# Editing a nanobody against an Anaerococcus SH3 domain protein

The starting design is a nanobody that lies across the strands of its target, an SH3 domain protein from Anaerococcus.

Target sequence: MDIKIRQRTYRDEDNSFSPQLSYLIIEDTKMYSDKDKKSAVDNLDKGSIVKMIDPSDKDFALVDYNGNIGFVEKDVLKDF

Starting nanobody: EVQLVESGGGLVQAGGSLRLSCVASGITVSTSSLAWYRQPPGNERDWVATISGSRTFYADSVKGRFTVSRDNAKNTLYLQMNSLEPEDTATYYCWDVSNDIWGQGTLVTVSS

In silico complex, binder last:
Amino acid sequence: MDIKIRQRTYRDEDNSFSPQLSYLIIEDTKMYSDKDKKSAVDNLDKGSIVKMIDPSDKDFALVDYNGNIGFVEKDVLKDF
Amino acid sequence: EVQLVESGGGLVQAGGSLRLSCVASGITVSTSSLAWYRQPPGNERDWVATISGSRTFYADSVKGRFTVSRDNAKNTLYLQMNSLEPEDTATYYCWDVSNDIWGQGTLVTVSS
Repeated sequence: MDIKIRQRTYRDEDNSFSPQLSYLIIEDTKMYSDKDKKSAVDNLDKGSIVKMIDPSDKDFALVDYNGNIGFVEKDVLKDF
Repeated sequence: EVQLVESGGGLVQAGGSLRLSCVASGITVSTSSLAWYRQPPGNERDWVATISGSRTFYADSVKGRFTVSRDNAKNTLYLQMNSLEPEDTATYYCWDVSNDIWGQGTLVTVSS
């Protein structure tokens, strides 16, 4: 019976992100030109506010920071 | 007042090409973050492509087939769509990311 309870409470959407909403950068991070950590093109400071463009990838989100657009890792994004 | 007006949609056969335009007023296209989204019939609005500065970004489903560009003198954003597929059928919208302003949309229908 534990397996049924575990399946019922397991959710993949706990950190789901919405397009067009703003998010907080919670630690210094890199901005990427592709969904690949080898593609770093810029930096974002902790405390930056970004606007969500495409949250569809599981690891990366496409965001806008004051006209500077790139991919960031989802684990540094938080709603506020 | 910021306004975005899309045009260029229509009926096209699979394998064909179409160029959409988004004419902007109240913003300067060359310094704006602008995107194309599409809404297939009966479905959610999906991101297609974005341009900001010298960078362009594309959804995986359109990479290699669609090109976003702009003409700064005409203050216009373009979406060149090549090798069109029936799955590309949607209403296409341009979006000003910073001001959260959408155009009215232009319908693209791709027939097999």

Residues are numbered sequentially along each chain, not by an antibody scheme. In CDR2, Thr50, Ser52 and Phe57 gather around target Ile69, while Arg55 forms a salt bridge with target Asp42. In CDR3, Trp95 and Val97 rest against target Lys51 and Ile53. The framework also takes part: Tyr37 and Trp47 meet target Ile53, and Asp60 pairs with target Lys35.

All structures and outcomes here come from comparing computed predictions, not from measurements. Each mutant is made from and judged against the reference, meaning the best design so far.

1. What does Ser33Asn in CDR1 do to the starting design? The modelled interaction gets stronger, and this mutant becomes the reference. Serine only grazes the target, whereas the longer asparagine hydrogen-bonds to target Asp64 and the Gly67 backbone and rests on Ile69. These gains appear to outweigh what goes as the pose shifts: binder Ser52's bond to target Gly67 and binder Val97's contact with target Ile53.

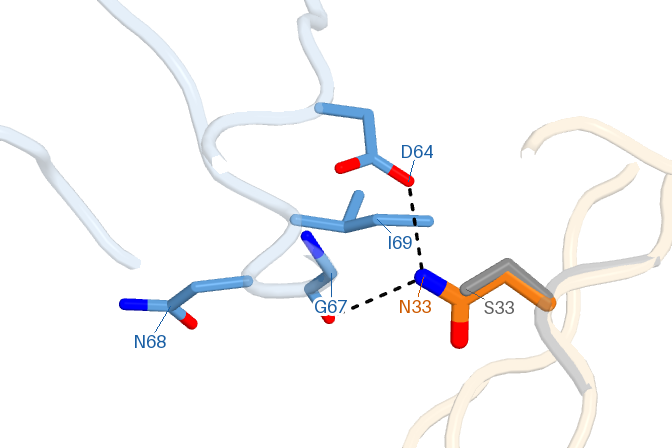
Ser33Asn, with the old binder laid onto the new pose, shows the old side chain in gray, the new in orange, and target Asp64, Gly67 and Ile69 in blue. Dashes in these pictures mark polar contacts in a single prediction; only those that persist from model to model count as bonds in the text.

2. How do Asn33Val, Ser52Met and Arg55Ile fare together? The mutant is predicted to bind much more weakly. It has no reliable pose, so its contacts are unknown. Valine and isoleucine cannot supply the side-chain hydrogen bonds that Asn33 makes to target Asp64 and Gly67, or Arg55 to the target Ile69 backbone, which may contribute.

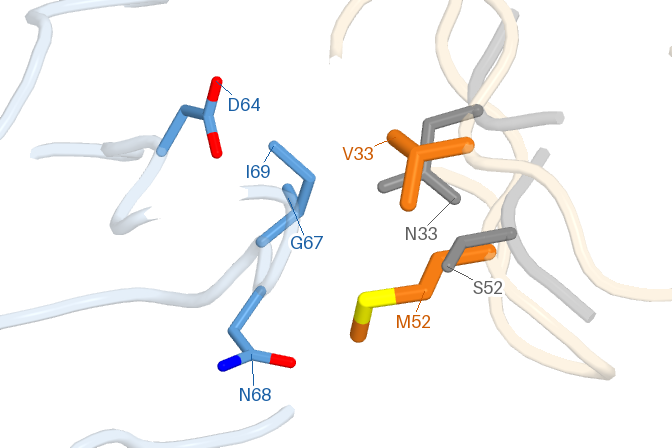
Asn33Val and Ser52Met appear beside target Asp64, Gly67 and Ile69.

3. What follows from Ser52Tyr with Ser98Lys? The modelled interaction gets far weaker, and the nanobody cannot be placed with confidence. Ser52 already touches target Ile69, so a ring may crowd that spot. Ser98 skims target Lys51, where another positive charge could be unwelcome.

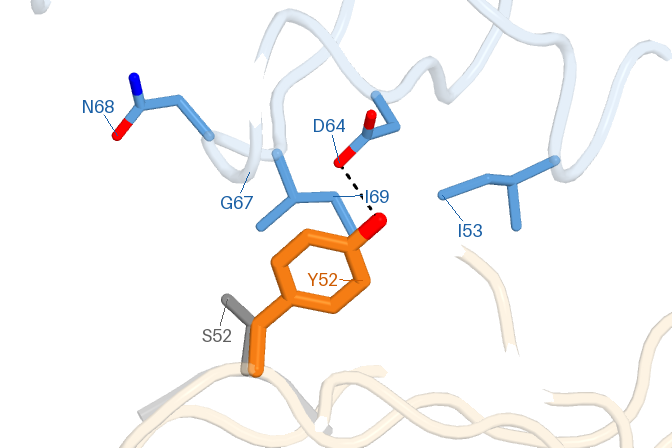
Ser52Tyr is shown with target Gly67, Asn68 and Ile69.

4. What if Ser52Tyr comes with Phe57Leu and Ser98Asp? Predicted binding is much weaker, with no dependable pose. A negative charge near target Lys51 is evidently not enough to carry this combination, which also removes the Phe57 ring from the hydrophobic patch of target Leu62, Ile69 and Phe71.

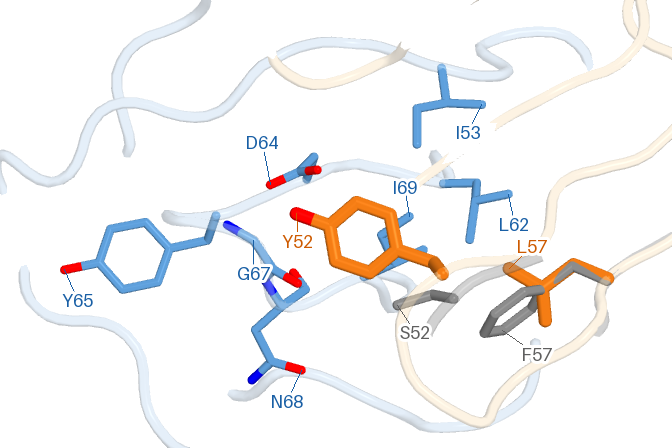
Phe57Leu and Ser52Tyr are laid onto the earlier design's pose near target Leu62, Gly67 and Ile69.

5. How does Arg55Trp do by itself? The modelled interaction weakens sharply. Arginine donates a hydrogen bond to the backbone of target Ile69, while tryptophan leans on target Ser33 instead. Binder Thr50 gains contact with target Ile69, but binder Asn33 loses its bond to target Asp64. The added packing seems a poor exchange for those polar contacts.

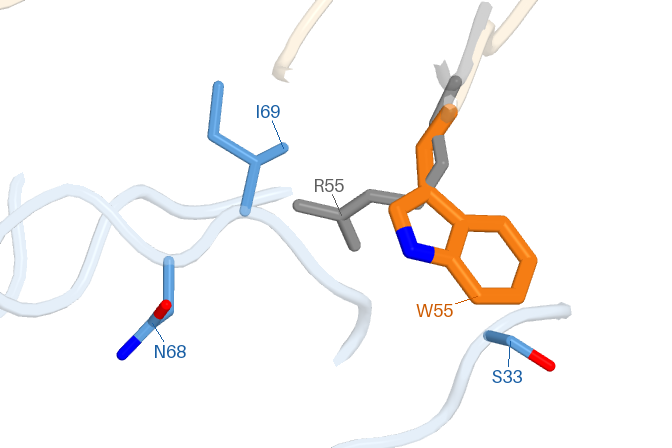
Arg55Trp is drawn with target Ser33, Asn68 and Ile69.

6. What is the effect of Asn33Tyr alone? This mutant is expected to bind far more weakly, and no trustworthy pose emerges. Asparagine's compact amide reaches both target Asp64 and the Gly67 backbone. Tyrosine carries its polar group at the end of a large ring, probably too far out to do the same.

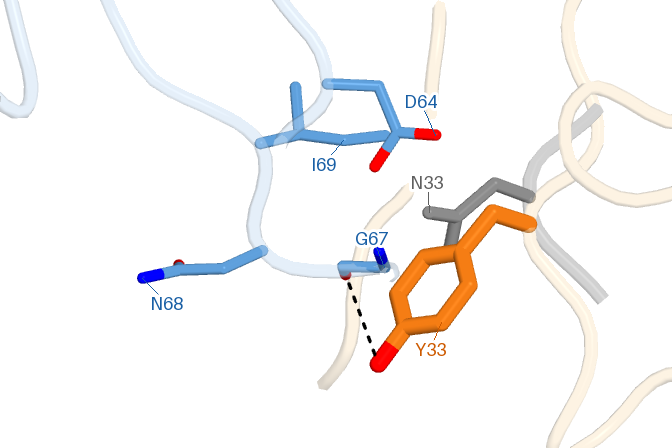
Asn33Tyr appears with target Asp64, Gly67 and Ile69.

7. Where do Ser52Thr, Ser98Ile and Asp100Gln lead? They give a much weaker modelled interaction. In the reference, Ser52 rests on target Ile69, Ser98 brushes target Lys51, and Asp100 hydrogen-bonds to target Gln20. The mutant's placement is too uncertain to show which change matters.

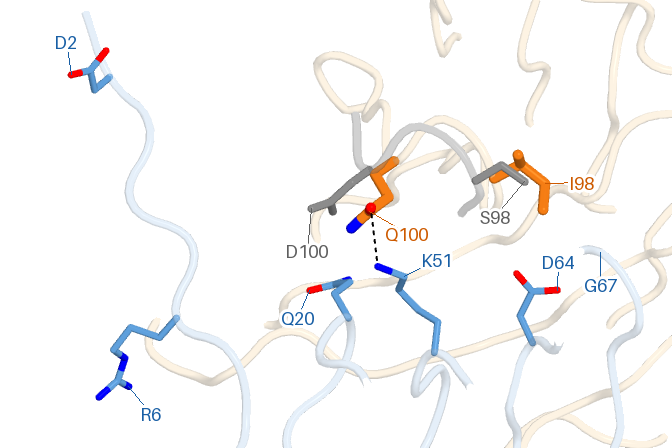
Asp100Gln and Ser98Ile are shown near target Arg6, Gln20 and Lys51.

8. What happens with Val97Asp in CDR3? Predicted binding becomes far weaker, leaving no reliable pose. Valine bonds through its backbone to target Lys51 and lays its side chain against target Asp64. Aspartate might pair with the lysine, but it would also bring two negative charges together and remove nonpolar surface, both plausible costs.

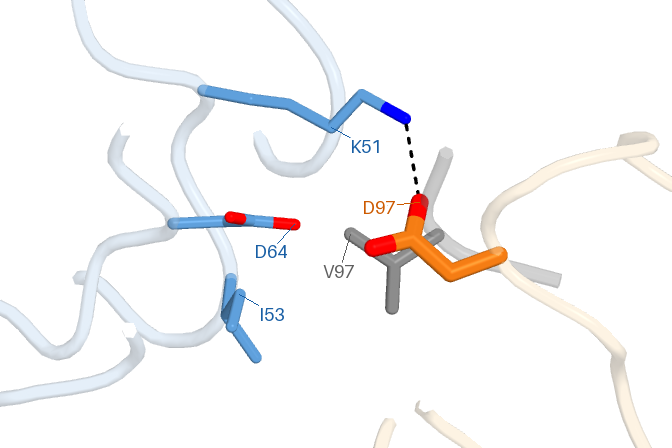
Val97Asp is drawn beside target Lys51, Ile53 and Asp64.

9. How does the design respond to Arg55Tyr with Asp100Ser? It is predicted to bind much more weakly, and its position is unresolved. Arg55 hydrogen-bonds to the target Ile69 backbone and Asp100 to target Gln20. A rigid ring and a shorter side chain may be unable to reproduce those links.

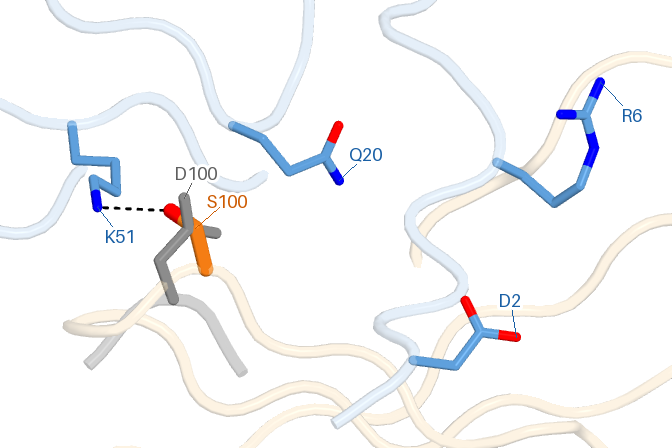
Asp100Ser appears near target Arg6, Gln20 and Lys51.

10. What do Ser52Tyr and Phe57Leu do as a pair? The modelled interaction gets much weaker. Tyr52 still touches target Ile69, but Leu57 keeps only target Leu62, giving up Ile69 and Phe71. The hydrogen bonds from Asn33 to target Asp64 and from Arg55 to target Ile69 also go, although binder Trp102 gains one to target Gln20. Poorer coverage of the hydrophobic patch is a likely factor, but neither edit is tested alone.

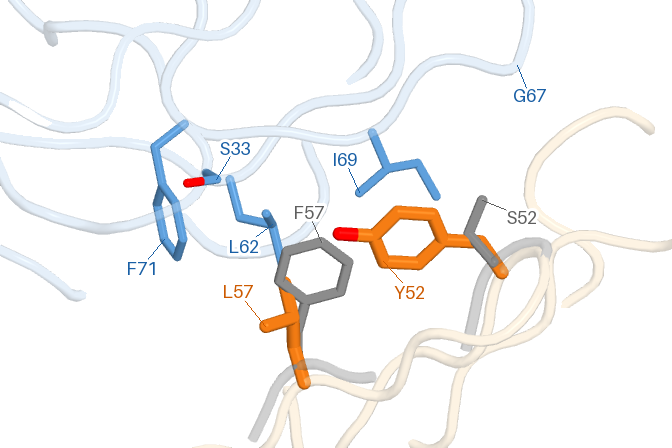
Phe57Leu and Ser52Tyr are shown with target Leu62, Ile69 and Phe71.

11. What comes of Phe57Tyr together with Asp100Tyr? Computed binding is far weaker, with no credible pose to inspect. The first edit adds a hydroxyl beside target Leu62, Ile69 and Phe71, where it may lack a partner. The second replaces the residue bonded to target Gln20. Either could be responsible.

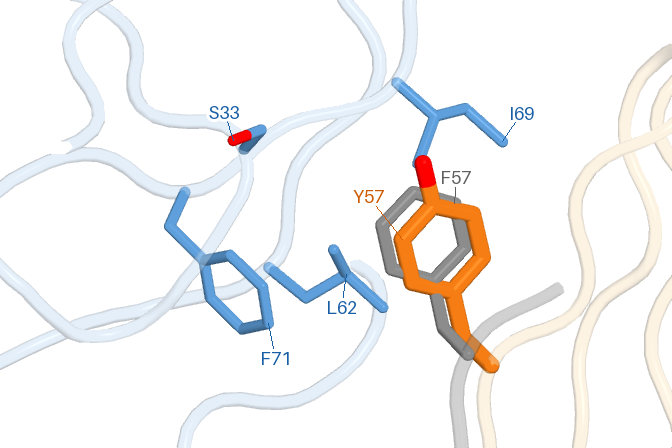
Phe57Tyr is drawn with target Ser33, Leu62, Ile69 and Phe71.

12. How do Asn33His and Val97Leu compare with the reference? The pair is predicted to bind much more weakly and cannot be positioned reliably. Both original residues contact target Asp64, and both replacements are larger, so crowding there is possible, though no new contacts confirm it.

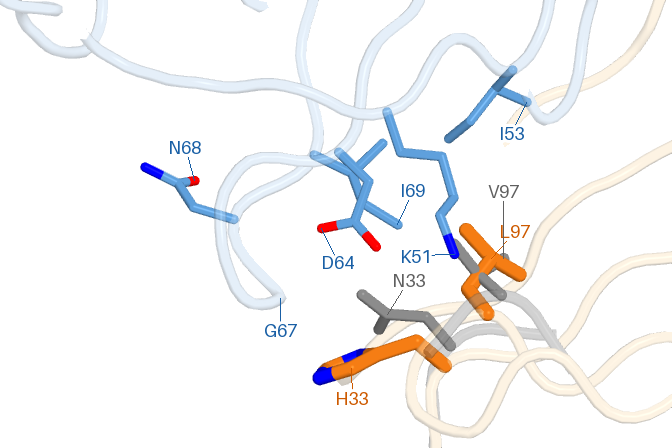
Asn33His and Val97Leu appear with target Lys51, Asp64, Gly67 and Ile69.

13. What results from Phe57Leu plus Val97Trp? The modelled interaction is greatly weakened, and the pose is uncertain. Leucine may again cover less of target Leu62, Ile69 and Phe71, while tryptophan may be too bulky for valine's place beside target Lys51 and Asp64.

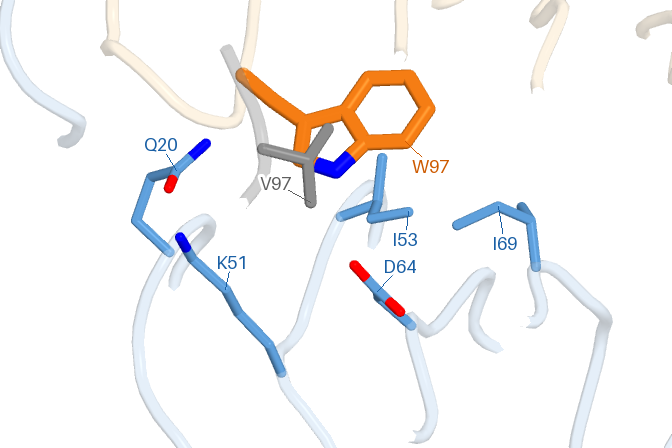
Val97Trp is shown near target Lys51, Ile53 and Asp64.

14. How does a mutant carrying Ser52Arg, Val97Ser and Ser98Met behave? It is expected to bind far more weakly. Long side chains replace the serines next to target Ile69 and Lys51, and the valine lying against target Asp64 becomes smaller and polar. Without a dependable pose, the contacts cannot explain the result.

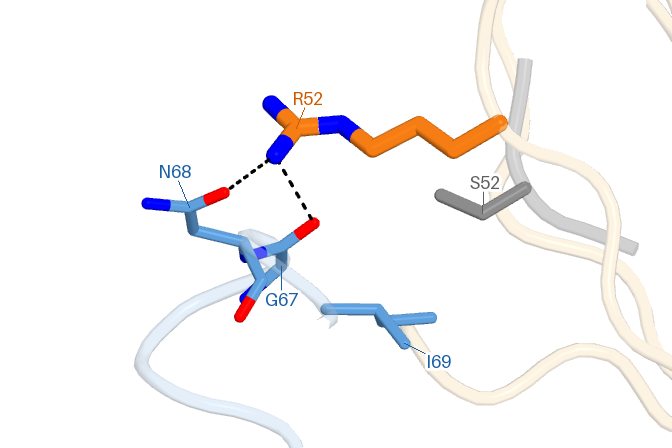
Ser52Arg is drawn beside target Gly67, Asn68 and Ile69.

15. What about Asn33Tyr combined with Ser52Leu? The modelled interaction gets far weaker, with no settled placement. Both positions touch target Ile69 in the reference, and Asn33 also bonds to target Asp64 and Gly67. Asn33Tyr causes a large loss by itself, and adding leucine does not rescue it.

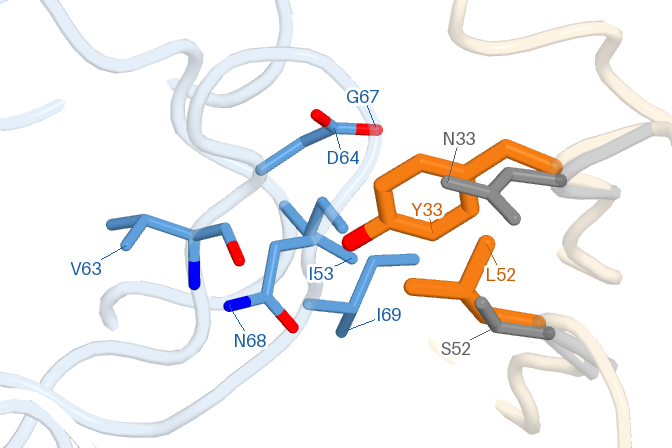
Asn33Tyr and Ser52Leu are laid onto the earlier design's pose by target Asp64, Gly67 and Ile69.

16. What do Trp95Tyr and Val97Ile do in CDR3? The mutant is predicted to bind more tightly, and both edits join Asn33 in the reference. Tyr95 keeps tryptophan's packing against target Gln20 but not against Lys51. Ile97 retains the backbone bond to target Lys51 and the contact with Asp64. The pose shifts, and binder Tyr37 gains a hydrogen bond to target Gln20. Better seating may explain the gain, which cannot be assigned to either edit.

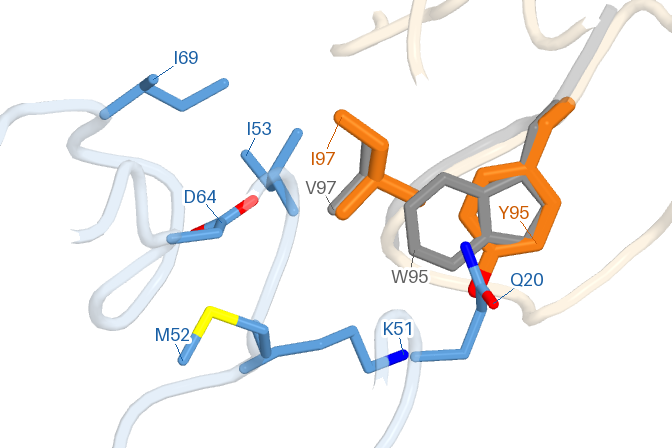
Val97Ile and Trp95Tyr appear with target Gln20, Lys51, Ile53 and Asp64.

17. How do Asn33Thr, Thr50Val and Ser52Gly affect this reference? The modelled interaction gets stronger, and all three are carried forward. Val50, with a methyl in place of threonine's hydroxyl, settles against target Ile53 and Ile69, which Thr50 hardly reaches. Thr33 and Gly52 make only glancing contact, giving up packing on target Ile69 and Asn33's bond to target Gly67. Binder Arg55, however, gains contact with target Val41 and Ile69 and a hydrogen bond to Asn68. A better hydrophobic match and reduced bulk may together let CDR2 fit more closely.

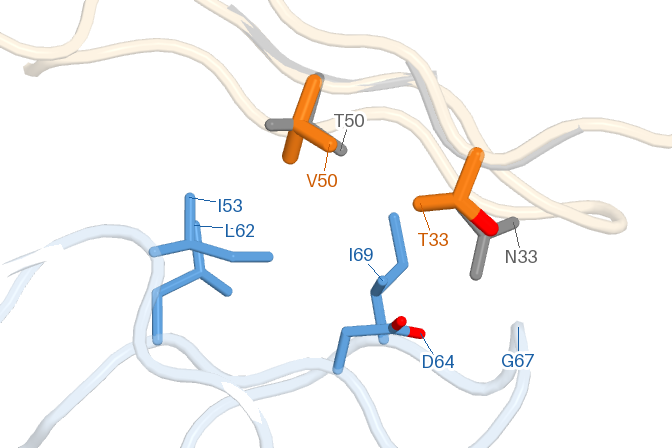
Asn33Thr and Thr50Val are shown near target Ile53, Asp64 and Ile69, with the old binder laid onto the new pose.

18. What happens with Val50Met and Ile97Glu? Predicted binding is much weaker, so the reference stands. Met50 still touches target Ile53 and Ile69. Glu97 forms a salt bridge with target Lys51, but loses the backbone bond to it and the packing on target Ile53 and Asp64, and its charge sits close to that aspartate. As the pose shifts, binder Thr33 gains contact with target Ile69, Tyr37 loses its bond to the target Ile53 backbone, and Arg55 stops packing against target Val41 and Ile69. One salt bridge apparently cannot offset the repulsion and lost contacts.

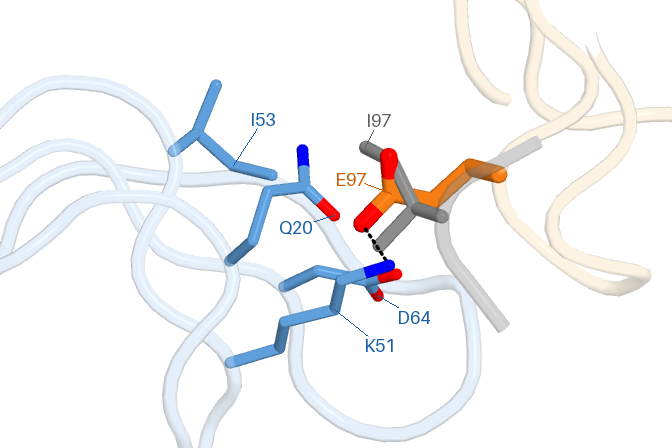
Ile97Glu is drawn with target Gln20, Lys51, Ile53 and Asp64.

The best design overall is mutant 17, which differs from the start by Ser33Thr, Thr50Val, Ser52Gly, Trp95Tyr and Val97Ile. It is predicted to bind far more tightly than the starting nanobody, and its interface is modelled with confidence.

Final nanobody: EVQLVESGGGLVQAGGSLRLSCVASGITVSTSTLAWYRQPPGNERDWVAVIGGSRTFYADSVKGRFTVSRDNAKNTLYLQMNSLEPEDTATYYCYDISNDIWGQGTLVTVSS

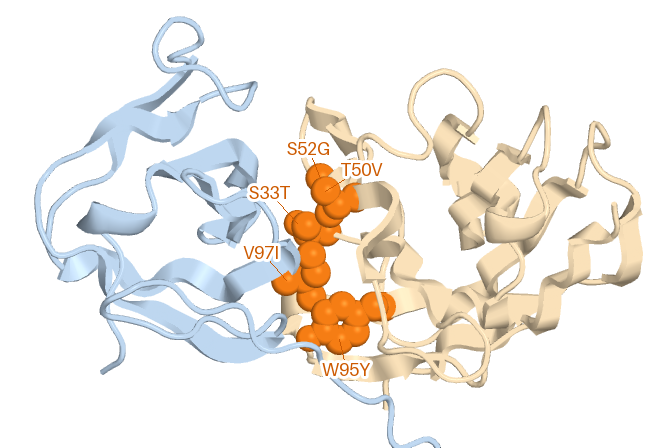
The whole final complex shows the target in pale blue, the binder in pale orange, and the side chains that differ from the start as orange spheres.

Against this target, the predictions favor a binder that covers the hydrophobic surface of target Ile53, Leu62, Ile69 and Phe71 and makes hydrogen bonds around it. In CDR2, that means a compact nonpolar residue at 50, phenylalanine at 57, and arginine at 55 to reach target Asn68 and the Ile69 backbone. Small side chains suit binder positions 33 (asparagine or threonine) and 52 (serine or glycine). In CDR3, the favored pair is a branched nonpolar Ile97 and an aromatic Tyr95, which hydrogen-bonds to target Lys51 in the final model. Several of these preferences rest on combined edits.

The unedited framework carries much of the remaining interface. Tyr37 bonds to target Gln20 and Ile53, Trp47 covers target Ile53 and Leu62, and Arg45 and Tyr93 lie against target Ile5. Binder Glu44 and Asp46 pair with target Arg8, and Asp60 with target Lys35.

The predictions most clearly disfavor tyrosine at binder position 33, tryptophan at 55, and an acidic residue at 97, next to target Asp64. With less certainty, since other edits accompany them, they also argue against bulky side chains at 52 and against replacing Phe57.